Antibody variants against a RelE/StbE family toxin

The surface covered by this antibody Fv is a largely hydrophobic stretch of helix, with an arginine toward one end and strands and loops alongside. It belongs to a bacterial mRNA interferase toxin of the RelE/StbE family, from a type II toxin-antitoxin system.

Target sequence: MKKSLSRIDYSKGFNKQLKKAPLSIKIALRQRLGLFIADQFHPQLNNHTLTGKYKGYRSINITGDWRAIYSEEKDAVIFELLGTHSQLYK

Starting design: VH: QVQLVQSGAEVKKPGASVKVSCKASGYTFTDYAMNWVRQAPGQGLEWMGDINPEDGSTQYDKKFQGRVTMTRDTSISTAYMELSRLRSDDTAVYYCARNQGRFKGIKLLGVWGQGTTVTVSS VL: DIQMTQSPSFLSASVGDRVTITCRASQGIFFFLAWYQQKPEKAPKRLIYAADMLDSGVPSRFSGSGSGTEFTLTISSLQPEDFATYYCQQSASSTPTFGQGTKLEIK

The two are predicted to dock like this:
């Protein structure tokens, strides 16, 4: 069941990782966030739940290798982490 | 197939109230915020407020606070905007517009009603 | 409130021309900017959201760019049906605001 959400927030960790990311990733993230706000489950996002280390979180694809990990609170989505698959699962 | 169909034109005198309806179809009414936007003749677009149809909560632009009331009836998928104490500068076309996506704090006005002309004259 | 200023207010151009309309925000809005087309006696139609995301069914001659405070809408080769008024809208705050509009006339 879909619920209305008020906002999207970005953690300090996410923002730090974004600041360090290559320009191409900053551009791709912007595009993927555009899809996300219009249709959270757009197929290009490959939005899926995570297990193991990140149990309880969700992932969207930014590029073939880069991911954004987020959690959902009662009325907000919080982007927590941004990185390559190896960076996030090391 | 997503449609917003609004009630017909209204002519009112200063001091009266007007209530415009917006009937939604083609989607789950309670999943998306409904916005109201007006346009005075020859002028630009002015956001008035929105309603979350799930719980009925509203947010109004300061300009209309105290004069506007937005409601909905989920049983008939209809949103309402009532503007009271009308004056001549309230003459405008009033639009409903559905927010796209789940984030009511990010106004993505993708689907619009056809508009309702409200004329306020002595 | 975030003020949105469009330029120019009026623009006259010929079929086939490249047309650019600019929108400036009074404070940073990241990429939360939409563009609308409105023809006389019609409701606005959204063309672009999130600064550069083209809506479904909108011709590819329309494109958007920008971030922060400066944004542009470009029509790469103007067509007769593009004669309309164009509005930008910031979606960064819970209180959205629109630019004053740009009326595009075809010579």
């Amino acid at each position: 069941m879909k619920k209305s959400l008020s906002r999207i927030d970005y953690s300090k960790g996410f923002n730090k990782q974004l600041k360090k990311a290559p320009l191409s990733i900053k551009i791709a993230l912007r595009q993927r966030l555009g899809l996300f706000i219009a249709d959270q489950f757009h197929p290009q996002l490959n939005n899926h739940t995570l297990t193991g280390k990140y149990k309880g979180y969700r992932s969207i694809n930014i590029t073939g290798d880069w991911r954004a990990i987020y959690s959902e609170e009662k009325d907000a989505v919080i982007f927590e982490l941004l990185g390559t698959h190896s960076q996030l699962y090391k | 197939q997503v449609q917003l169909v609004q009630s017909g034109a209204e002519v009112k005198k200063p001091g009266a109230s007007v209530k415009v309806s917006c009937k939604a179809s083609g989607y789950t009414f309670t999943d998306y915020a409904m916005n109201w936007v007006r346009q005075a003749p020859g002028q630009g677009l002015e956001w008035m407020g929105d309603i979350n149809p799930e719980d009925g909560s509203t947010q109004y632009d300061k300009k209309f606070q105290g004069r506007v009331t937005m409601t909905r009836d989920t049983s008939i998928s209809t949103a309402y905007m009532e503007l009271s104490r009308l004056r001549s500068d309230d003459t405008a076309v009033y639009y409903c517009a559905r927010n796209q996506g789940r984030f009511k704090g990010i106004k993505l006005l993708g689907v619009w009603g056809q508009g309702t002309t409200v004329t306020v004259s002595s | 409130d975030i003020q949105m200023t469009q330029s120019p207010s009026f623009l006259s151009a010929s079929v086939g021309d490249r047309v650019t309309i600019t929108c400036r925000a009074s404070q940073g809005i990241f990429f939360f900017l939409a563009w609308y087309q409105q023809k006389p006696e019609k409701a606005p139609k959204r063309l672009i959201y999130a600064a550069d995301m083209l809506d479904s069914g909108v011709p590819s001659r329309f494109s958007g760019s920008g971030s922060g405070t400066e944004f542009t809408l470009t029509i790469s080769s103007l067509q007769p049906e593009d004669f309309a008024t164009y509005y930008c809208q910031q979606s960064a705050s819970s209180t959205p605001t629109f630019g004053q509009g740009t009326k595009l006339e075809i010579k």

All structures here, and all verdicts on whether binding rises, falls or holds, are computed rather than measured. Numbering runs sequentially along each chain, without an antibody numbering scheme. Binder residues are marked heavy or light, and the rest are the target's. Each candidate is built on and compared with the reference, the best design so far.

1. Problem: What does heavy Q100→I/I106→S do to the starting design? Solution: It is predicted to be severely damaging. Within CDR-H3, heavy Q100 rests on target A38, and heavy I106 on I8 and I37. The candidate cannot be placed reliably on the toxin. Serine may be too small and polar to cover two isoleucines, although either mutation could be responsible.

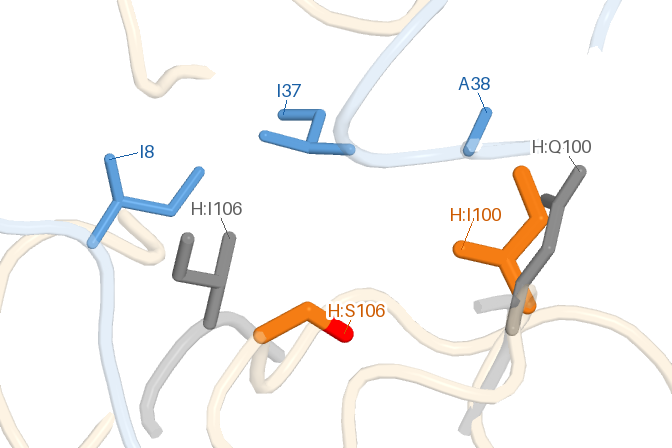
Heavy Q100→I/I106→S is laid onto the reference pose near target I8, I37 and A38, with old side chains gray, new ones orange and target residues blue. Dashes in these pictures mark polar contacts in a single prediction; the text follows the consensus of the predictions, so the two can differ.

2. Problem: How does heavy G105→N with light S91→F compare? Solution: It is superior by the score and becomes the reference. Heavy N105 keeps the glycine's backbone hydrogen bond to target S6 and adds packing there. In CDR-L3, light F91 grazes I37, where serine had no stable contact. These additions may outweigh heavy R102 leaving K2 and L5 and heavy F103 leaving I37, but neither mutation can be credited alone.

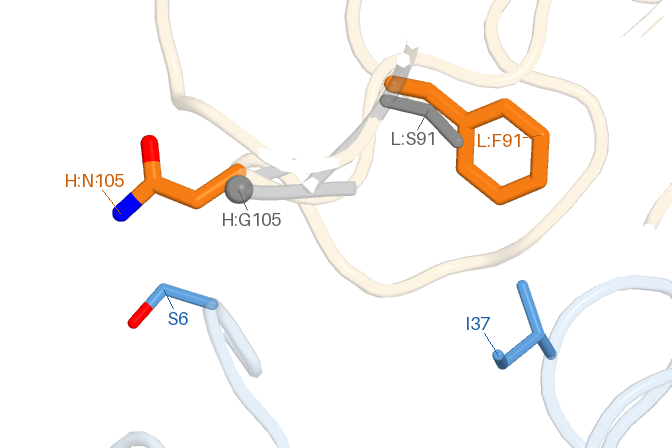
Heavy G105→N and light S91→F appear with target S6 and I37.

3. Problem: What follows from heavy F103→V with light D52→W? Solution: The pair is predicted to be deleterious. Heavy F103 lies against target L5, S6, I8, F36 and V77, whereas valine, in a shifted pose, meets only Q40. Heavy K104 also loses its backbone bond to L5. In CDR-L2, light W52 covers R30 and Q31 where aspartate only brushed R30, and light F91 settles onto I37. Those gains apparently cannot replace the phenylalanine's hydrophobic contacts.

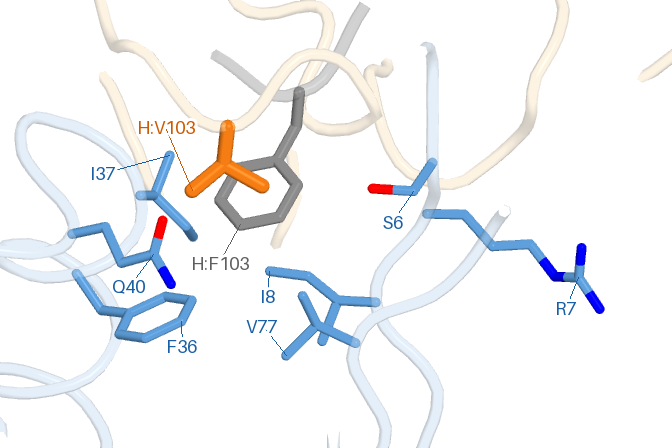
Heavy F103→V is shown among target S6, I8, F36, Q40 and V77.

4. Problem: Where does heavy Q100→S/F103→L rank? Solution: This candidate is predicted to be advantageous, and both mutations carry forward. Heavy S100, like the glutamine, contacts target A38 and hydrogen-bonds to its backbone. Heavy L103 sits against F36, Q40 and V77, with a backbone hydrogen bond to Q40. The pose moves, giving up backbone bonds to L5 and S6 while heavy R102 gains F41, heavy L108 gains A38 and light F31 gains I37. Together, the smaller side chains may seat CDR-H3 better around the end of the helix.

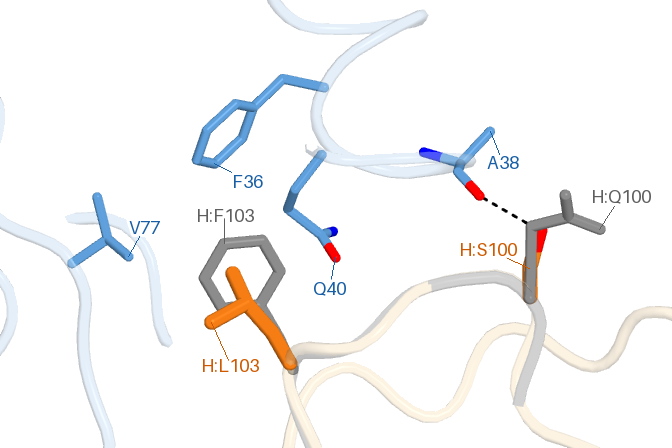
Heavy Q100→S/F103→L is shown near target F36, A38, Q40 and V77, with the old binder laid onto the new pose.

5. Problem: What happens with heavy R102→L/L103→S? Solution: The result is far inferior by the score. In the reference, these neighbours bond to target Q40 through their backbones and cover F41, F36 and V77. No dependable pose emerges for the candidate, plausibly because serine cannot fill leucine's hydrophobic site, though losing the arginine may also matter.

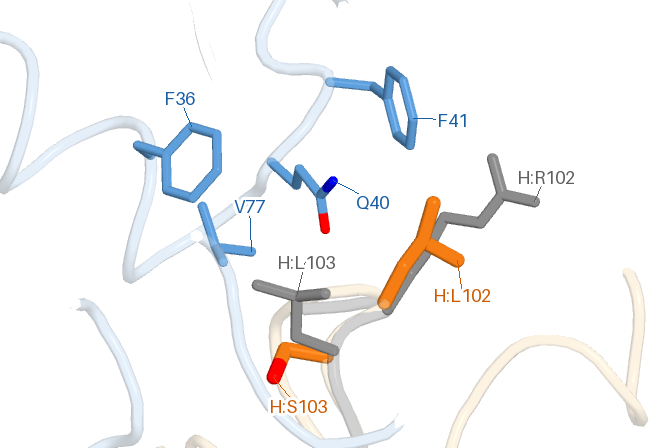
Heavy R102→L/L103→S appears beside target F36, Q40, F41 and V77.

6. Problem: How does heavy G101→Q fare alone? Solution: It is predicted to be strongly deleterious. The glycine only skims target A38 and Q40, yet with glutamine the model finds no convincing arrangement. Glycine needs little room and permits unusual backbone angles, and the loop may depend on either property.

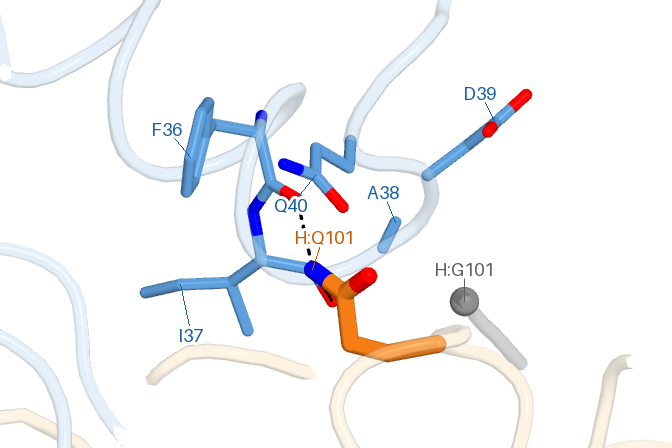
Heavy G101→Q is drawn with target F36 through Q40.

7. Problem: What comes of heavy S100→R with light F91→N? Solution: Considerable damage is predicted. Heavy R100 preserves the serine's contacts with target A38, but light N91 gives up I37 and merely grazes S6. As the pose shifts, heavy R102 loses F41 and light F31 trades I37 for L33. Poorer coverage of I37 is one possible cause, and arginine's bulk is another.

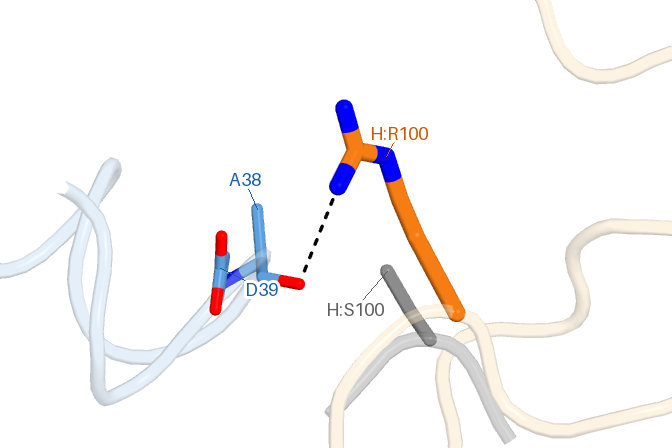
Heavy S100→R is shown beside target A38 and D39.

8. Problem: What is the effect of heavy R102→Y? Solution: By the score, tyrosine is inferior. It retains the arginine's backbone bond to target Q40 and contact with F41, and adds packing against Q40 and a hydrogen bond to E72. The contacts do not explain the decline, a reminder that extra interactions need not improve a design.

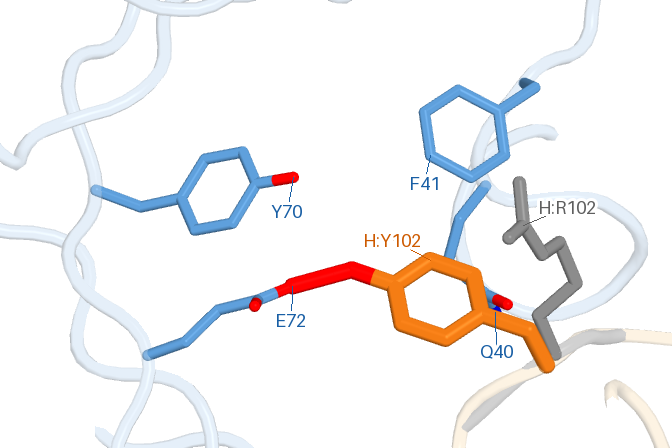
Heavy R102→Y appears with target Q40, F41, Y70 and E72.

9. Problem: What should we expect of heavy G101→L/L108→M? Solution: The combination is predicted to be highly deleterious. Heavy G101 lies close to target A38 and Q40, and heavy L108 covers I37 and A38, but the candidate has no trustworthy pose. Loss of the glycine could suffice, as candidate 6 suggests, so methionine's own effect remains unknown.

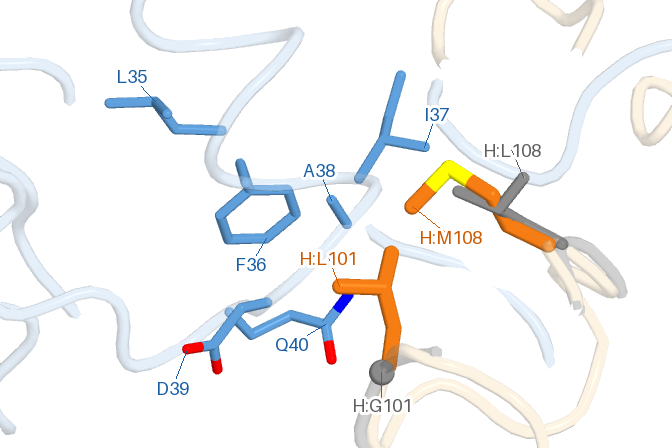
Heavy G101→L/L108→M is laid onto the reference pose beside target L35 through Q40.

10. Problem: How does the design respond to light F30→D in CDR-L1? Solution: The mutation is predicted to be beneficial and joins the reference. The phenylalanine only brushes target L5, and aspartate makes no lasting contact, but nearby light F32 now reaches I8. The benefit may therefore be indirect, with removal of a little-used ring letting the loop settle.

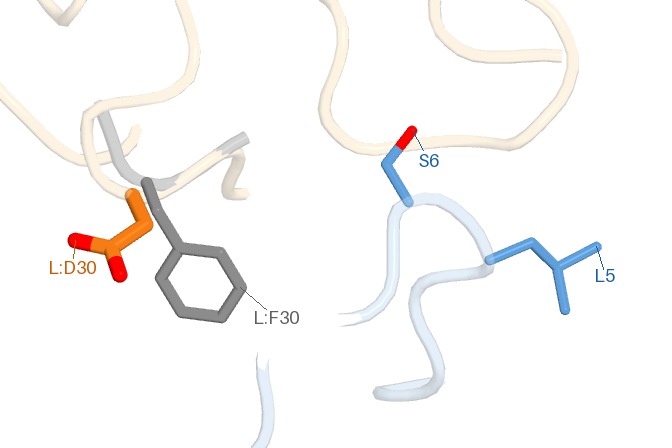
Light F30→D is shown with target L5 and S6.

11. Problem: What does heavy G101→T bring? Solution: Threonine is inferior by the score. In the current reference, the glycine forms a backbone-to-backbone hydrogen bond with target A38, while threonine makes only glancing contact with F36, I37 and Q40. Its neighbours suffer too: heavy S100 loses its bond to A38, heavy R102 its bond to Q40, and heavy L103 its contact with F36. Even a modest side chain seems to pry the loop away.

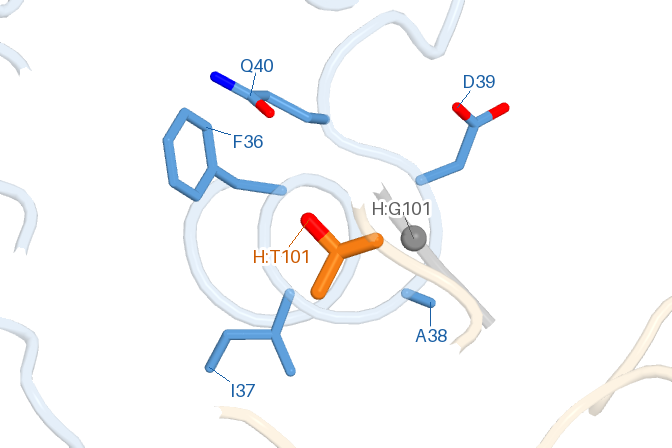
Heavy G101→T appears alongside target F36 through Q40.

12. Problem: Where does light D52→F/S93→E stand? Solution: It is predicted to be damaging. Light F52 exchanges a salt bridge with target R30 for packing against R30 and Q31, while light F31 and light A50 lose their hold on R30. Light E93, like the serine, stays at the fringe near L5, also brushing S6. Disruption around R30 is a plausible cause, though the two mutations are not separated.

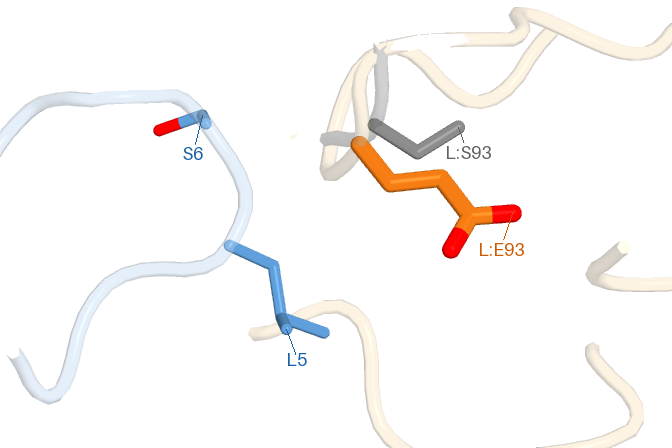
Light S93→E is drawn near target L5 and S6.

13. Problem: What about heavy K107→H? Solution: The prediction is neutral, and the reference stays. Neither side chain at this CDR-H3 position engages the target steadily, which probably explains the tolerance. Light F32 loses I8 at no evident cost, so that contact may not be the whole explanation for candidate 10.

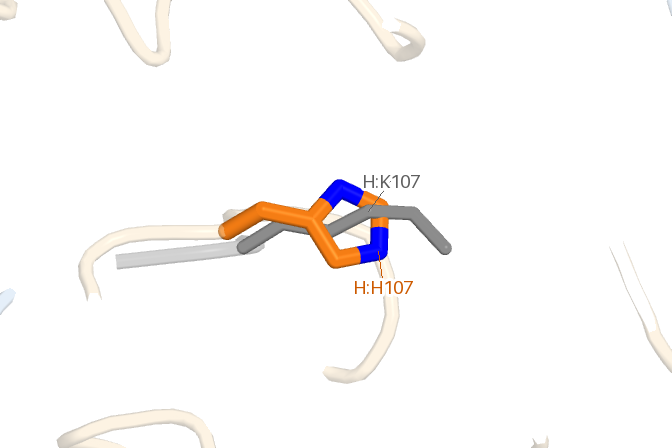
Heavy K107→H is shown with no target residue near enough to draw.

14. Problem: How does heavy L108→F with light Y49→L perform? Solution: The score finds it greatly inferior. Heavy F108 still meets target A38, and light L49, in the framework, still meets G34 and A38. However, heavy S100, heavy R102 and heavy L103 lose their hydrogen bonds to A38 and Q40. Reshaping the packing around A38 appears to disturb the adjoining stretch of CDR-H3.

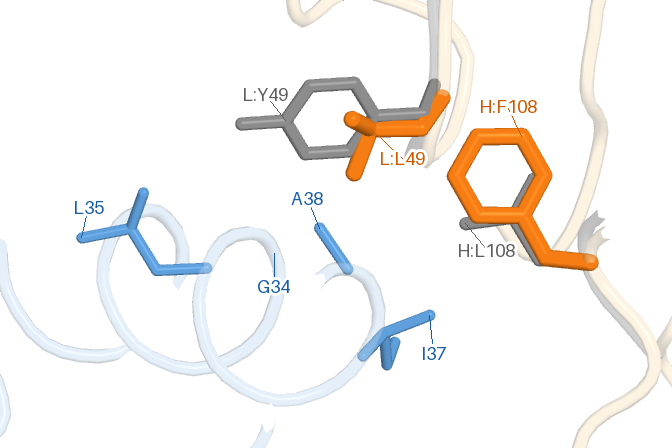
Heavy L108→F and light Y49→L appear with target G34, L35, I37 and A38.

15. Problem: What does the charge reversal light D52→K do? Solution: It is predicted to be tolerated, ranking about level with the reference, which keeps aspartate. The salt bridge to target R30 gives way to two positive charges in proximity, but lysine also packs against the arginine. That packing may compensate, or the bridge may contribute little, as is common when salt bridges are exposed to water.

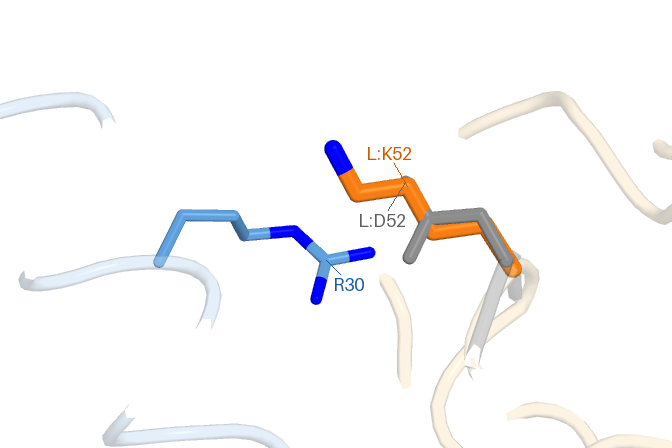
Light D52→K is shown next to target R30.

16. Problem: How is light A92→S in CDR-L3 judged? Solution: It is predicted to be neutral and is not carried forward. The alanine shares a backbone hydrogen bond with target S6, whereas serine makes only faint contact there. This suggests that the bond is dispensable.

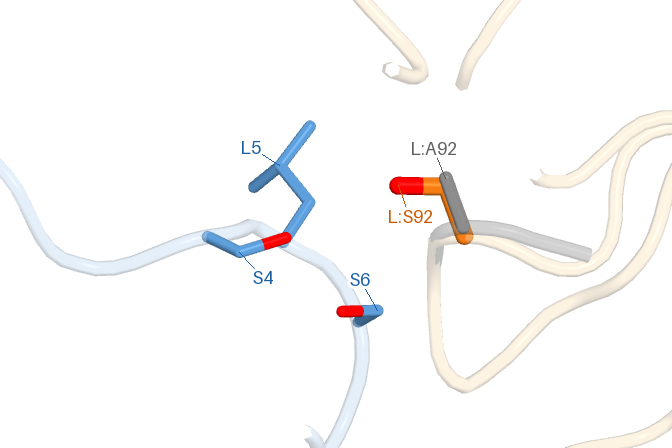
Light A92→S appears with target S4, L5 and S6.

17. Problem: What results from heavy L103→V with light M53→W? Solution: The pair is predicted to be severely deleterious. Heavy V103 still touches target Q40 and V77 but loses F36 and the backbone bond to Q40. Light W53 covers Q31, G34 and L35, as methionine does. Light Y49 gains a bond to G34 and contact with I37, while heavy L108 leaves A38. Valine may be too short to reach F36, as in candidate 3, though both candidates also introduce a tryptophan.

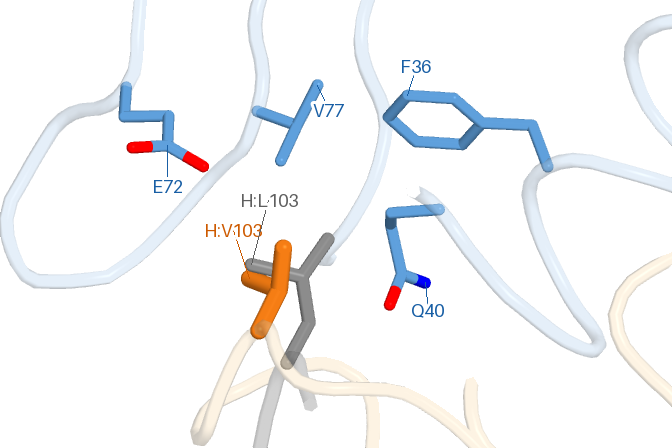
Heavy L103→V is drawn among target F36, Q40, E72 and V77.

The best design overall is candidate 10, which carries heavy Q100→S/F103→L/G105→N and light F30→D/S91→F. It is far superior to the start by the score, and its interface is modelled with confidence.

Final design: VH: QVQLVQSGAEVKKPGASVKVSCKASGYTFTDYAMNWVRQAPGQGLEWMGDINPEDGSTQYDKKFQGRVTMTRDTSISTAYMELSRLRSDDTAVYYCARNSGRLKNIKLLGVWGQGTTVTVSS VL: DIQMTQSPSFLSASVGDRVTITCRASQGIDFFLAWYQQKPEKAPKRLIYAADMLDSGVPSRFSGSGSGTEFTLTISSLQPEDFATYYCQQFASSTPTFGQGTKLEIK

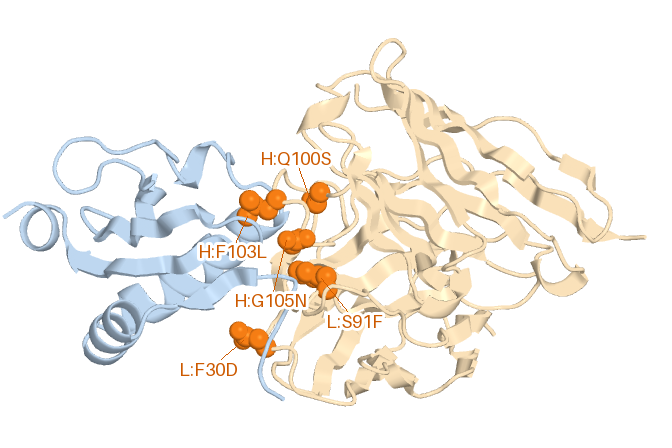
The whole final complex shows the target in pale blue and the binder in pale orange, with side chains that differ from the start as orange spheres.

What, then, does this target want? The predictions favor a CDR-H3 that fits closely against target A38 and Q40 through hydrogen bonds involving the backbone. The preferred loop has a small polar serine at heavy 100, glycine at heavy 101, arginine at heavy 102 against F41, and leucine at heavy 103 reaching F36 and V77. Heavy N105 adds a hydrogen bond to D75, while aliphatic heavy I106 and heavy L108 cover I8 and A38.

From the light chain, the favored design places aromatic rings at 31, 32 and 91 around target I37, with light Y49 and light M53 along the helix. Aspartate is preferred to phenylalanine at light 30. Light 52 accepts either charge, and heavy 107 and light 92 tolerate the substitutions tried.

The clearest things to avoid are a side chain at heavy 101 and tyrosine at heavy 102. With less certainty, because the mutations come in pairs, the predictions also disfavor valine or serine at heavy 103, aromatics at light 52, and small polar residues at heavy 106 or light 91.